Student: The target is a zinc finger DksA/TraR C4-type domain-containing protein from an Actinomycetes bacterium, possibly just one domain of it. Target sequence: MTDAESPNEALNDLHERVSDQIEELESRTTTPDTDASFADTAQVTAELDEQRSLTAELRELLDDVERALARLDDGTYGTCEVCGVEIGDERLAELPATRFCIQHAA
The binder is a nanobody of 115 residues, numbered sequentially along the chain. Starting sequence, our first baseline: QVQLVESGGALVQPGGSLRLSCAASGFTSSIYSTRWYRQAPGKEREWVAGMNRISGSTSYEDSVKGRFTISRDDARNTVYLQMNSLKPEDTAVYYCNVFSRRFYWGQGTQVTVSS

The two are predicted to dock like this:
Amino acid sequence: MTDAESPNEALNDLHERVSDQIEELESRTTTPDTDASFADTAQVTAELDEQRSLTAELRELLDDVERALARLDDGTYGTCEVCGVEIGDERLAELPATRFCIQHAA
Amino acid sequence: QVQLVESGGALVQPGGSLRLSCAASGFTSSIYSTRWYRQAPGKEREWVAGMNRISGSTSYEDSVKGRFTISRDDARNTVYLQMNSLKPEDTAVYYCNVFSRRFYWGQGTQVTVSS
């Protein structure tokens, strides 16, 4: 029983993990290749664009987590943002940051 | 052990269709997003499509919009990429990428579009 994670604990853990991954990816982009040519520059830019696309995904997830934490604070956690029905406990256990019931999540 | 296994890659003629699968197993934490990337010979790996599992939203790179569709089978913990109207430019190794506690990559599946 004490091993079960509350929604707050799950969201804070996910926030930390996503934040750590963003920091890890951003640290890789702070050491640019000094071998500069037009072709080499284009390849380095493409590698940075992949890392930026992964970072953008993580920032979207971080936003989802922060919104879910705000909903815990204002008492709306666990209800669908679109229709107001209760989100199922199994769905919230798997995806604690979701603001959507199964009908409105796809 | 965490595994991502892509399958479904094949040789196909231009205009043909393929469905790729990305089967996830061994994950102890939830999968929050799944993305498809591809790498053509001599090129860098590029993003193709993505699904945010929290919101259910999907997104596509411009050159594949209207031709490719990402979908998920929750019961099988598998994500699909339906690829229609295939062109030679779609020839690449296709990789599944998921975020759970960190990013994980599959080993890739080869798609070849040639007459």
Where do the two meet?

Tutor: Mostly on target helices, with a loop at one edge. The target offers greasy residues such as L14, L54, L58 and L61, many acidic ones, including E50, E57, E60, D63, D64 and E94, and a loop running from L95 to F100. On the binder, CDR1 uses S30 and Y32 near E94 and L95, and S33 and R35 near E57. In CDR2, N52 hydrogen-bonds to E60 and D64, R53 forms a salt bridge with E94, and I54 sits among L61, D64, A97 and T98. In CDR3, F99 and F103 cover the leucines, while R101 lies by the target's R17. The framework's R45 pairs with E50. Keep in mind that the structures and every effect on binding we discuss are computed; none of it has been measured.

Student: Start with R101Y, in CDR3. Weaker or stronger: the binder with this substitution?

Tutor: Stronger, by prediction, so R101Y joins the baseline. The old arginine rests against the target's R17, placing two positive charges close together. Y101 still rests against R17 but also touches L14 and hydrogen-bonds to D13. Binder S33 loses its contacts with E57. Relief from the like charges probably helps.

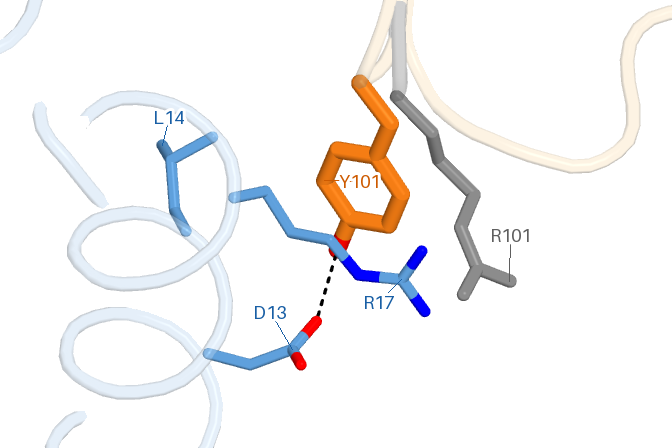
R101Y in close-up, with the old side chain gray, the new one orange and the target's D13, L14 and R17 blue. Dashes in these pictures mark polar contacts in a single prediction; the text follows the consensus of the predictions, so the two can differ.

Student: Next, Y32M + F99Y, one change in CDR1 and one in CDR3. In the computational model, does the pair tighten or loosen the complex with the target?

Tutor: It loosens the modelled complex, by a large margin. In the baseline, Y32 lies against the target's L14, L61 and L95, and F99 covers V18, Q21, L58 and L61. The variant yields no pose reliable enough to read new contacts from. Perhaps the greasy surface tolerates the changes in aromaticity and polarity poorly, but the pair can't be separated.

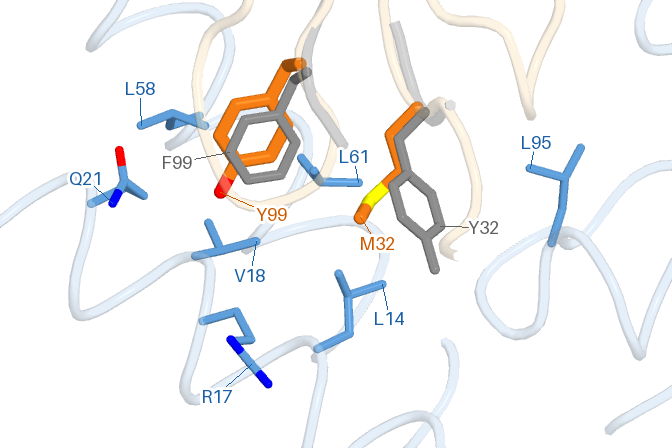
Y32M + F99Y laid onto the earlier design's pose, near the target's L14, R17, V18, Q21, L58, L61 and L95.

Student: Now I54T + S55Y, neighbours in CDR2. Categorise it: affinity-enhancing, affinity-reducing or affinity-neutral?

Tutor: Affinity-reducing in the predictions, and strongly so. I54 touches the target's L61, D64, A97 and T98, and its backbone hydrogen-bonds to R91 and T98. T54 loses L61 and the R91 bond. Y55 keeps the old serine's contact with F100 and adds R99. Elsewhere, Y37 leaves L54 and N52 loses its bond to D64. Threonine's smaller, more polar side chain may suit this spot less well, though Y55 could share the blame.

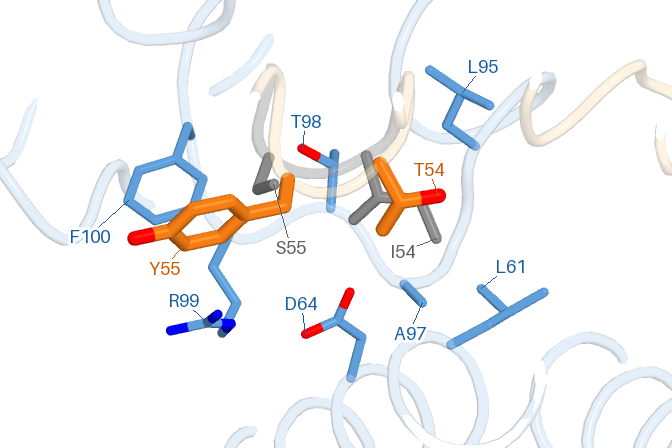
I54T + S55Y beside the target's L61, D64, L95, A97, T98, R99 and F100.

Student: Then S30I, in CDR1. Is binding to the target preserved in this variant?

Tutor: No, it's predicted to be much reduced. S30's side chain hydrogen-bonds to the backbone of the target's E94. I30 still rests against E94, but without that bond. Y32 also loses L95, I54 loses its backbone bond to R91, and S55 leaves F100. The likely reason is polarity: isoleucine's side chain can't hydrogen-bond.

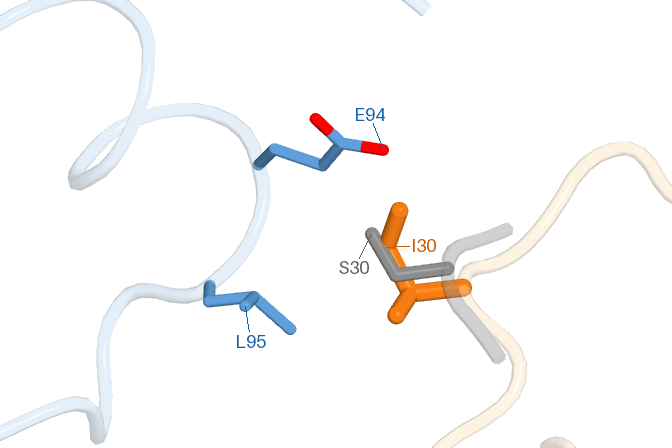
S30I beside the target's E94 and L95.

Student: What about N52V + Y101R, in CDR2 and CDR3? Weaker or stronger?

Tutor: Weaker, and by a wide margin in the predictions. In the baseline, N52 hydrogen-bonds to the target's D64, while Y101 bonds to D13 and touches L14 and R17. No dependable pose emerges for the variant, so its contacts can't be compared. Valine's side chain can't hydrogen-bond, and arginine brings back a positive charge near R17. Either could contribute, and nothing here separates them.

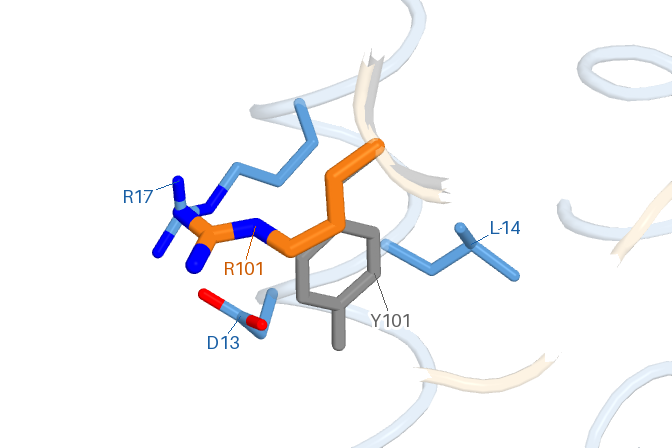
Y101R laid onto the earlier design's pose, near the target's D13, L14 and R17.

Student: F103T is a single substitution in CDR3. Does it tighten or loosen the complex?

Tutor: It loosens it, with a large predicted loss. F103 fills a greasy area formed by the target's L25, L54 and L58. With T103 the model reaches no trustworthy arrangement. A small, polar side chain is probably a poor substitute for a large aromatic one among leucines.

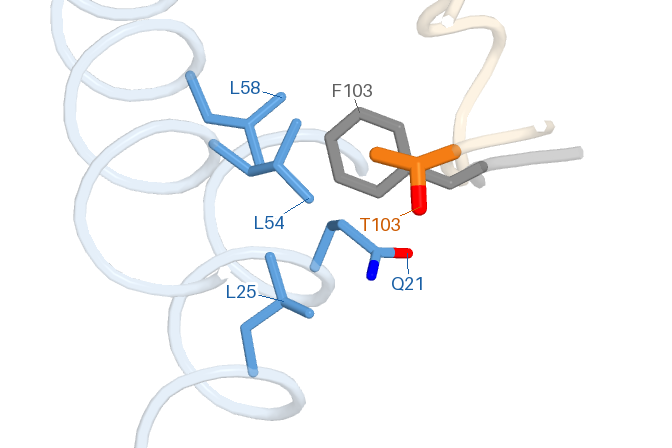
F103T near the target's Q21, L25, L54 and L58.

Student: I54D + S57R puts two charges into CDR2. Enhancing, reducing or neutral?

Tutor: Affinity-reducing, again by a large predicted margin. There are gains: D54 forms a salt bridge with the target's R91 and R57 forms one with E60, where S57 had only a slight contact. But D54 gives up L61 and A97 and sits close to D64, another negative charge. Y32 also leaves L14, and Y37 loses its contacts with S53 and L54. The lost greasy contact and the like charges plausibly outweigh the new bridges, though S57R's own effect is unknown.

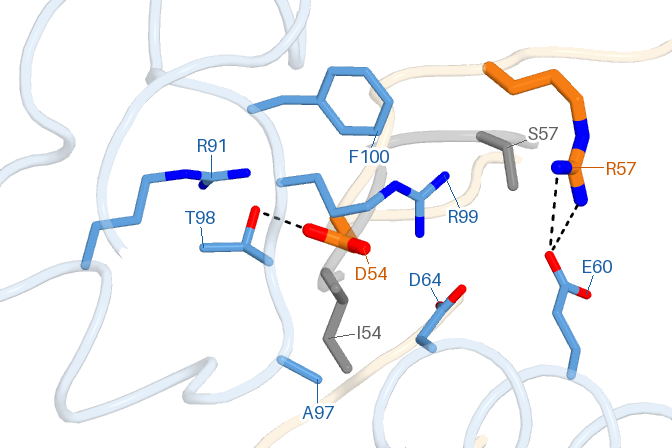
I54D + S57R beside the target's E60, D64, R91, A97, T98, R99 and F100.

Student: Next is I31Y, in CDR1. Is binding preserved?

Tutor: No, the prediction is a large reduction. I31 makes only a slight contact with the target's L95, and the variant gives no pose firm enough to show what Y31 would do. Such a small starting contact doesn't explain so large a loss. Tyrosine is bulkier and more polar, but blaming either property would be a guess.

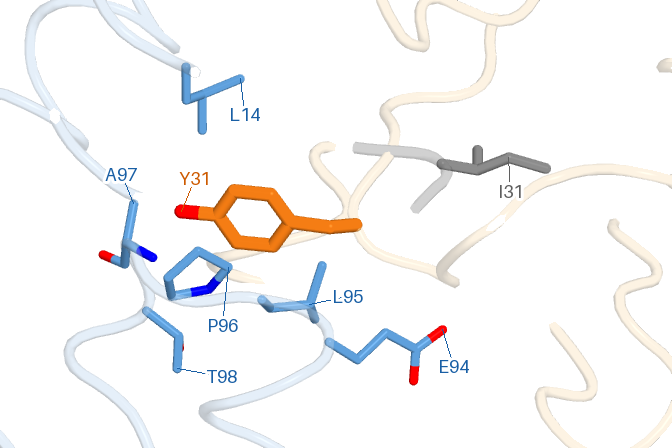
I31Y laid onto the earlier design's pose, near the target's L14, E94, L95, P96, A97 and T98.

Student: Now T34A + S55R, in CDR1 and CDR2. Weaker or stronger?

Tutor: Stronger, by prediction, and both substitutions enter the baseline alongside R101Y. Position 34 has no steady target contact before or after. S55 touches only F100, whereas R55 keeps that contact, reaches E60 and D64, and forms salt bridges with E60, D63 and D64, despite lying near the target's positive R99. Some contacts of binder R35 and Y37 are lost. A positive charge among three acids is the likelier source of the gain, but the pair was tested together.

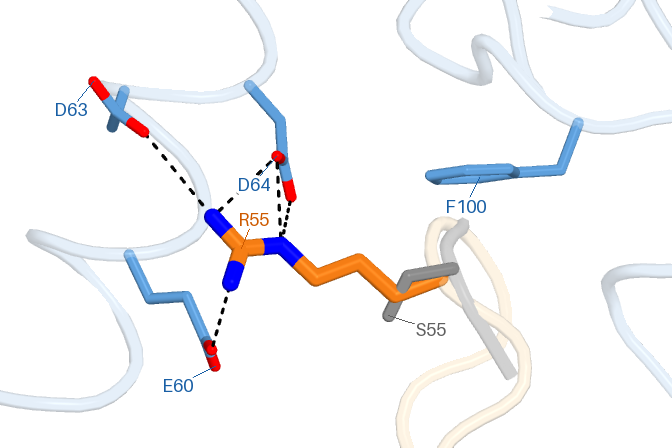
S55R beside the target's E60, D63, D64 and F100.

Student: R102H, in CDR3: does it tighten or loosen the complex?

Tutor: Neither; the modelled complex scores about the same, and the baseline keeps R102. The arginine rests against the target's Q21. H102 does too, and adds a hydrogen bond to it. Both side chains are polar enough to suit Q21, which may be why the swap matters little.

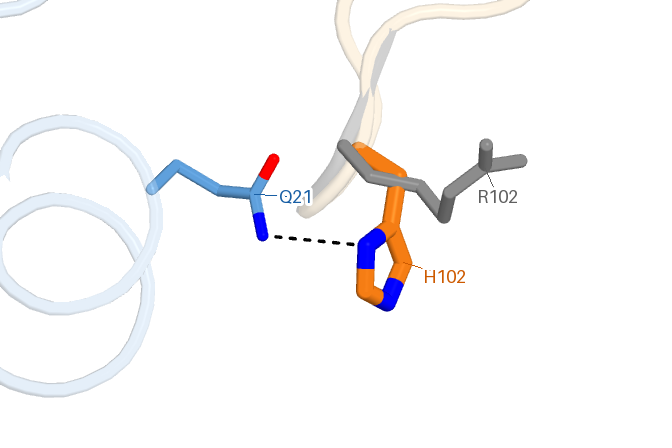
R102H beside the target's Q21.

Student: Try S33P, in CDR1. Which category?

Tutor: Affinity-reducing, with a large predicted loss. S33 has just a marginal contact with the target's E57 in this baseline, and the variant settles into no reliable pose. Losing so little contact doesn't account for the size of the drop, so the cause stays open.

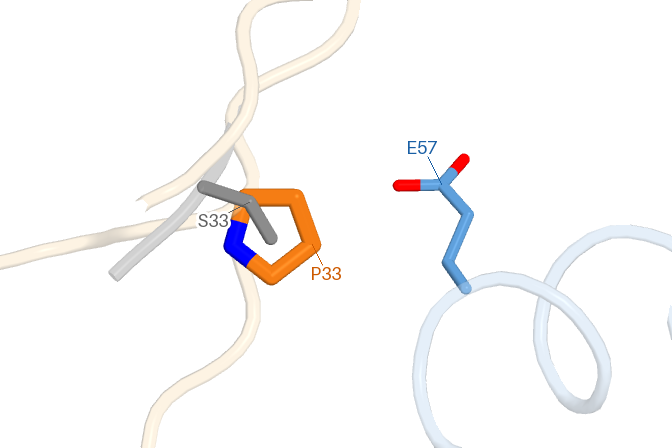
S33P laid onto the earlier design's pose, near the target's E57.

Student: And N97D, at the start of CDR3? Is binding preserved?

Tutor: No, it's predicted to fall sharply. N97 lightly touches the target's L54, and D97 has no lasting contact. F103 also lets go of L25, while S33 gains a hydrogen bond to E57. These shifts are too modest to explain the result. One possibility is that an added negative charge is unwelcome opposite such an acidic target.

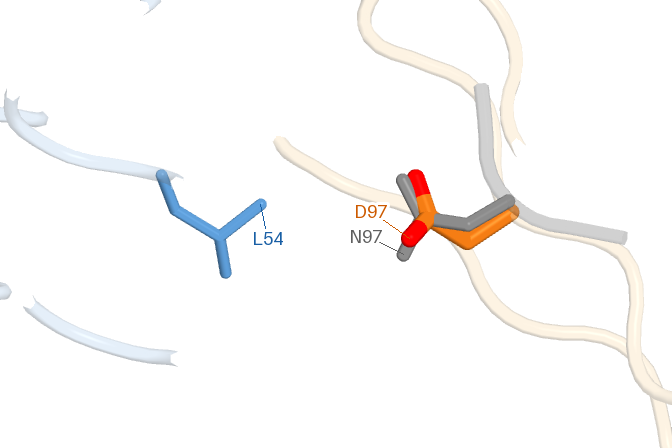
N97D near the target's L54.

Student: S30G + R55S changes CDR1 and returns position 55 to its original serine. Weaker or stronger?

Tutor: Weaker in the predictions, a plain loss rather than a drastic one. G30 loses the side-chain hydrogen bond to the backbone of the target's E94 and keeps only a faint contact there. S55 gives up the salt bridges with E60, D63 and D64. R53's backbone bond to R91 and I54's contact with L95 go too. Losing a positive charge beside acids is a reasonable partial cause, but the two substitutions share the result.

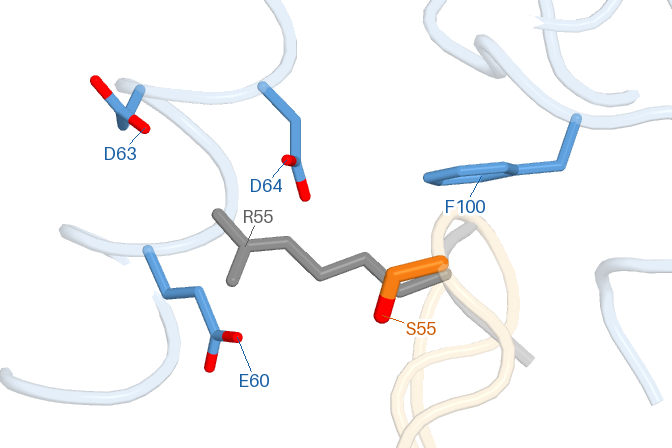
R55S beside the target's E60, D63, D64 and F100.

Student: F103I keeps position 103 greasy. Does it tighten or loosen the complex?

Tutor: It loosens the modelled complex, by a large margin. F103 spans the target's L25, L54 and L58; I103 holds on to L54 alone. F99 picks up L54 and E57, and S33 bonds to E57, but Y32 leaves L14, Y37 leaves E50 and E44 leaves A42. Isoleucine is smaller and not aromatic, so greasiness alone is probably not enough here.

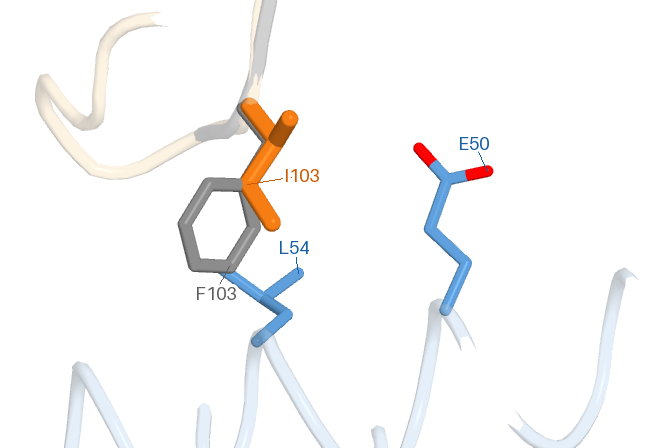
F103I with the old binder laid onto the new pose, near the target's E50 and L54.

Student: Next, N52Y + F99H, in CDR2 and CDR3. Enhancing, reducing or neutral?

Tutor: Affinity-reducing, and strongly so by prediction. Y52 actually gains: it touches the target's E60 and L61 and hydrogen-bonds to D64 and the backbone of L61, where N52 bonds to E60. H99 bonds to Q21 but keeps only L58 of the V18, L58 and L61 contacts. Y101 also loses its bond to D13. Histidine's polarity may be a poor match for that greasy patch, though N52Y isn't cleared.

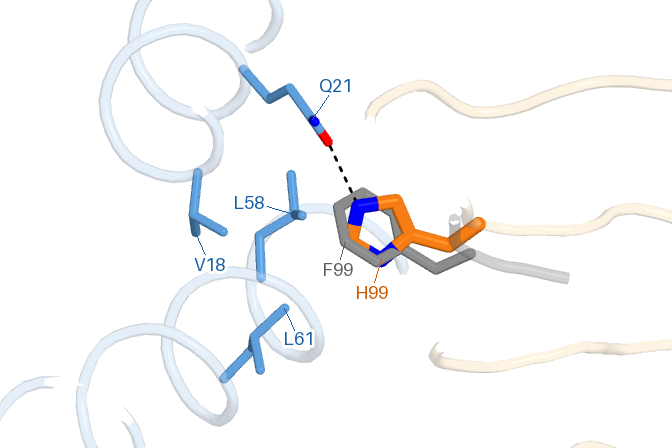
F99H beside the target's V18, Q21, L58 and L61.

Student: R55K + F99Y looks gentle, since both side chains keep their general character. Is binding preserved?

Tutor: No, the prediction is a large reduction. K55 keeps salt bridges with the target's E60 and D64 but loses the one with D63. Y99 retains V18, L58 and L61 and even adds Q21. Elsewhere, N52 loses its bond to E60 and F103 leaves L25. The contacts don't fully explain the drop; tyrosine's added polarity in a greasy patch is one possible factor.

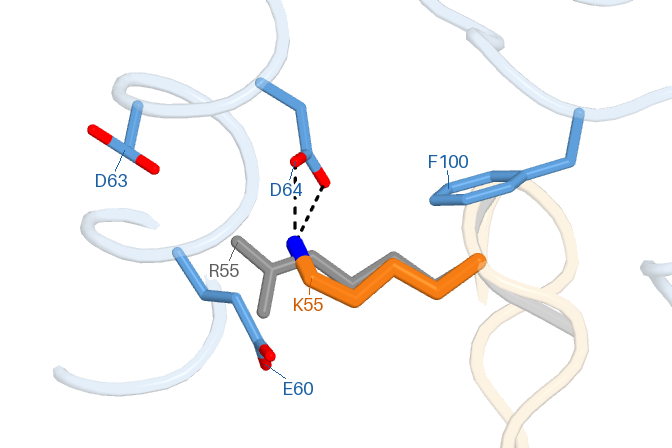
R55K beside the target's E60, D63, D64 and F100.

Student: I54L, in CDR2, is a swap between two greasy residues. Weaker or stronger?

Tutor: Neither; it's predicted to be about the same, and I54 stays in the baseline. L54 keeps every contact of the isoleucine, with the target's L61, D64, L95, A97 and T98, and its backbone adds a bond to R91. N52 loses its bond to E60. Similar size and greasiness probably make the two interchangeable.

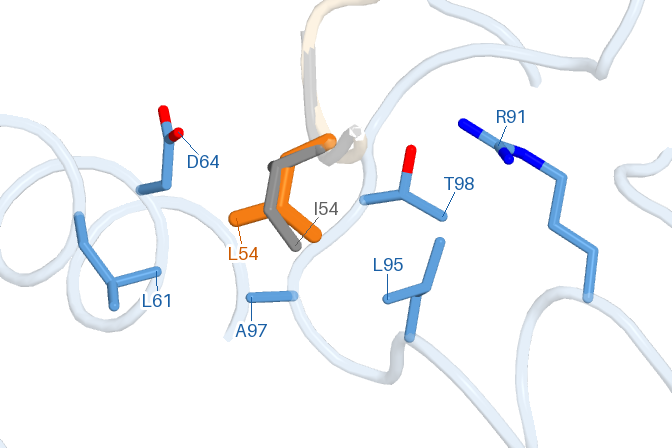
I54L beside the target's L61, D64, R91, L95, A97 and T98.

Student: Lastly, Y101L, in CDR3. Does it tighten or loosen the complex?

Tutor: Neither; the modelled complex is about as strong, and Y101 stays. L101 gives up the tyrosine's contacts with the target's D13, L14 and R17, and its backbone bonds to Q21 instead. S33 regains a bond to E57, while Y32 leaves L14. Since leucine does as well, the earlier gain from R101Y probably owes more to removing the positive charge than to the tyrosine's own contacts.

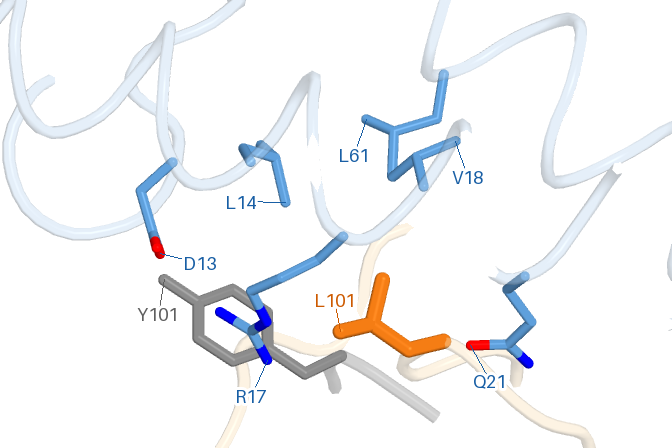
Y101L near the target's D13, L14, R17, V18, Q21 and L61.

Student: So which design is the best overall?

Tutor: The baseline carrying R101Y + T34A + S55R, predicted to be far stronger than the start. Final sequence: QVQLVESGGALVQPGGSLRLSCAASGFTSSIYSARWYRQAPGKEREWVAGMNRIRGSTSYEDSVKGRFTISRDDARNTVYLQMNSLKPEDTAVYYCNVFSYRFYWGQGTQVTVSS

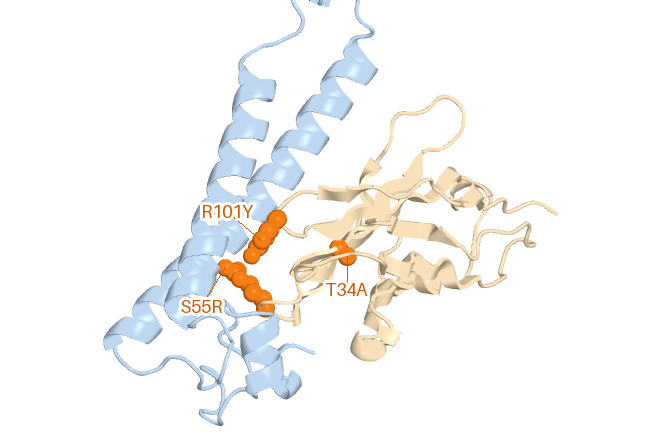
The whole final complex, target pale blue and binder pale orange, with the side chains that differ from the start as orange spheres.

Student: What does this target want from a binder?

Tutor: The predictions favor large aromatics over the leucines. F103 is the clearest case, since threonine and isoleucine each fail alone. F99 looks similar, and Y32 may be, but their substitutions were only tested in pairs. Position 54 wants a greasy side chain, isoleucine or leucine; threonine and aspartate did badly, each with a partner.

Polar and charged positions matter too. S30 should keep its hydrogen bond to the target's E94 backbone. N52 seems worth keeping, though valine and tyrosine were tried there only in pairs. At position 55, arginine facing E60, D63 and D64 is favored, with the caution that it never changed alone. Position 101 does well with tyrosine or leucine, and position 102 accepts arginine or histidine.

As for what to avoid, the predictions warn against positive charge beside the target's R17, and probably against new negative charge facing its acids. They also advise leaving I31, S33 and N97 alone: their contacts are slight, yet the one substitution tried at each was costly, for reasons the contacts don't reveal.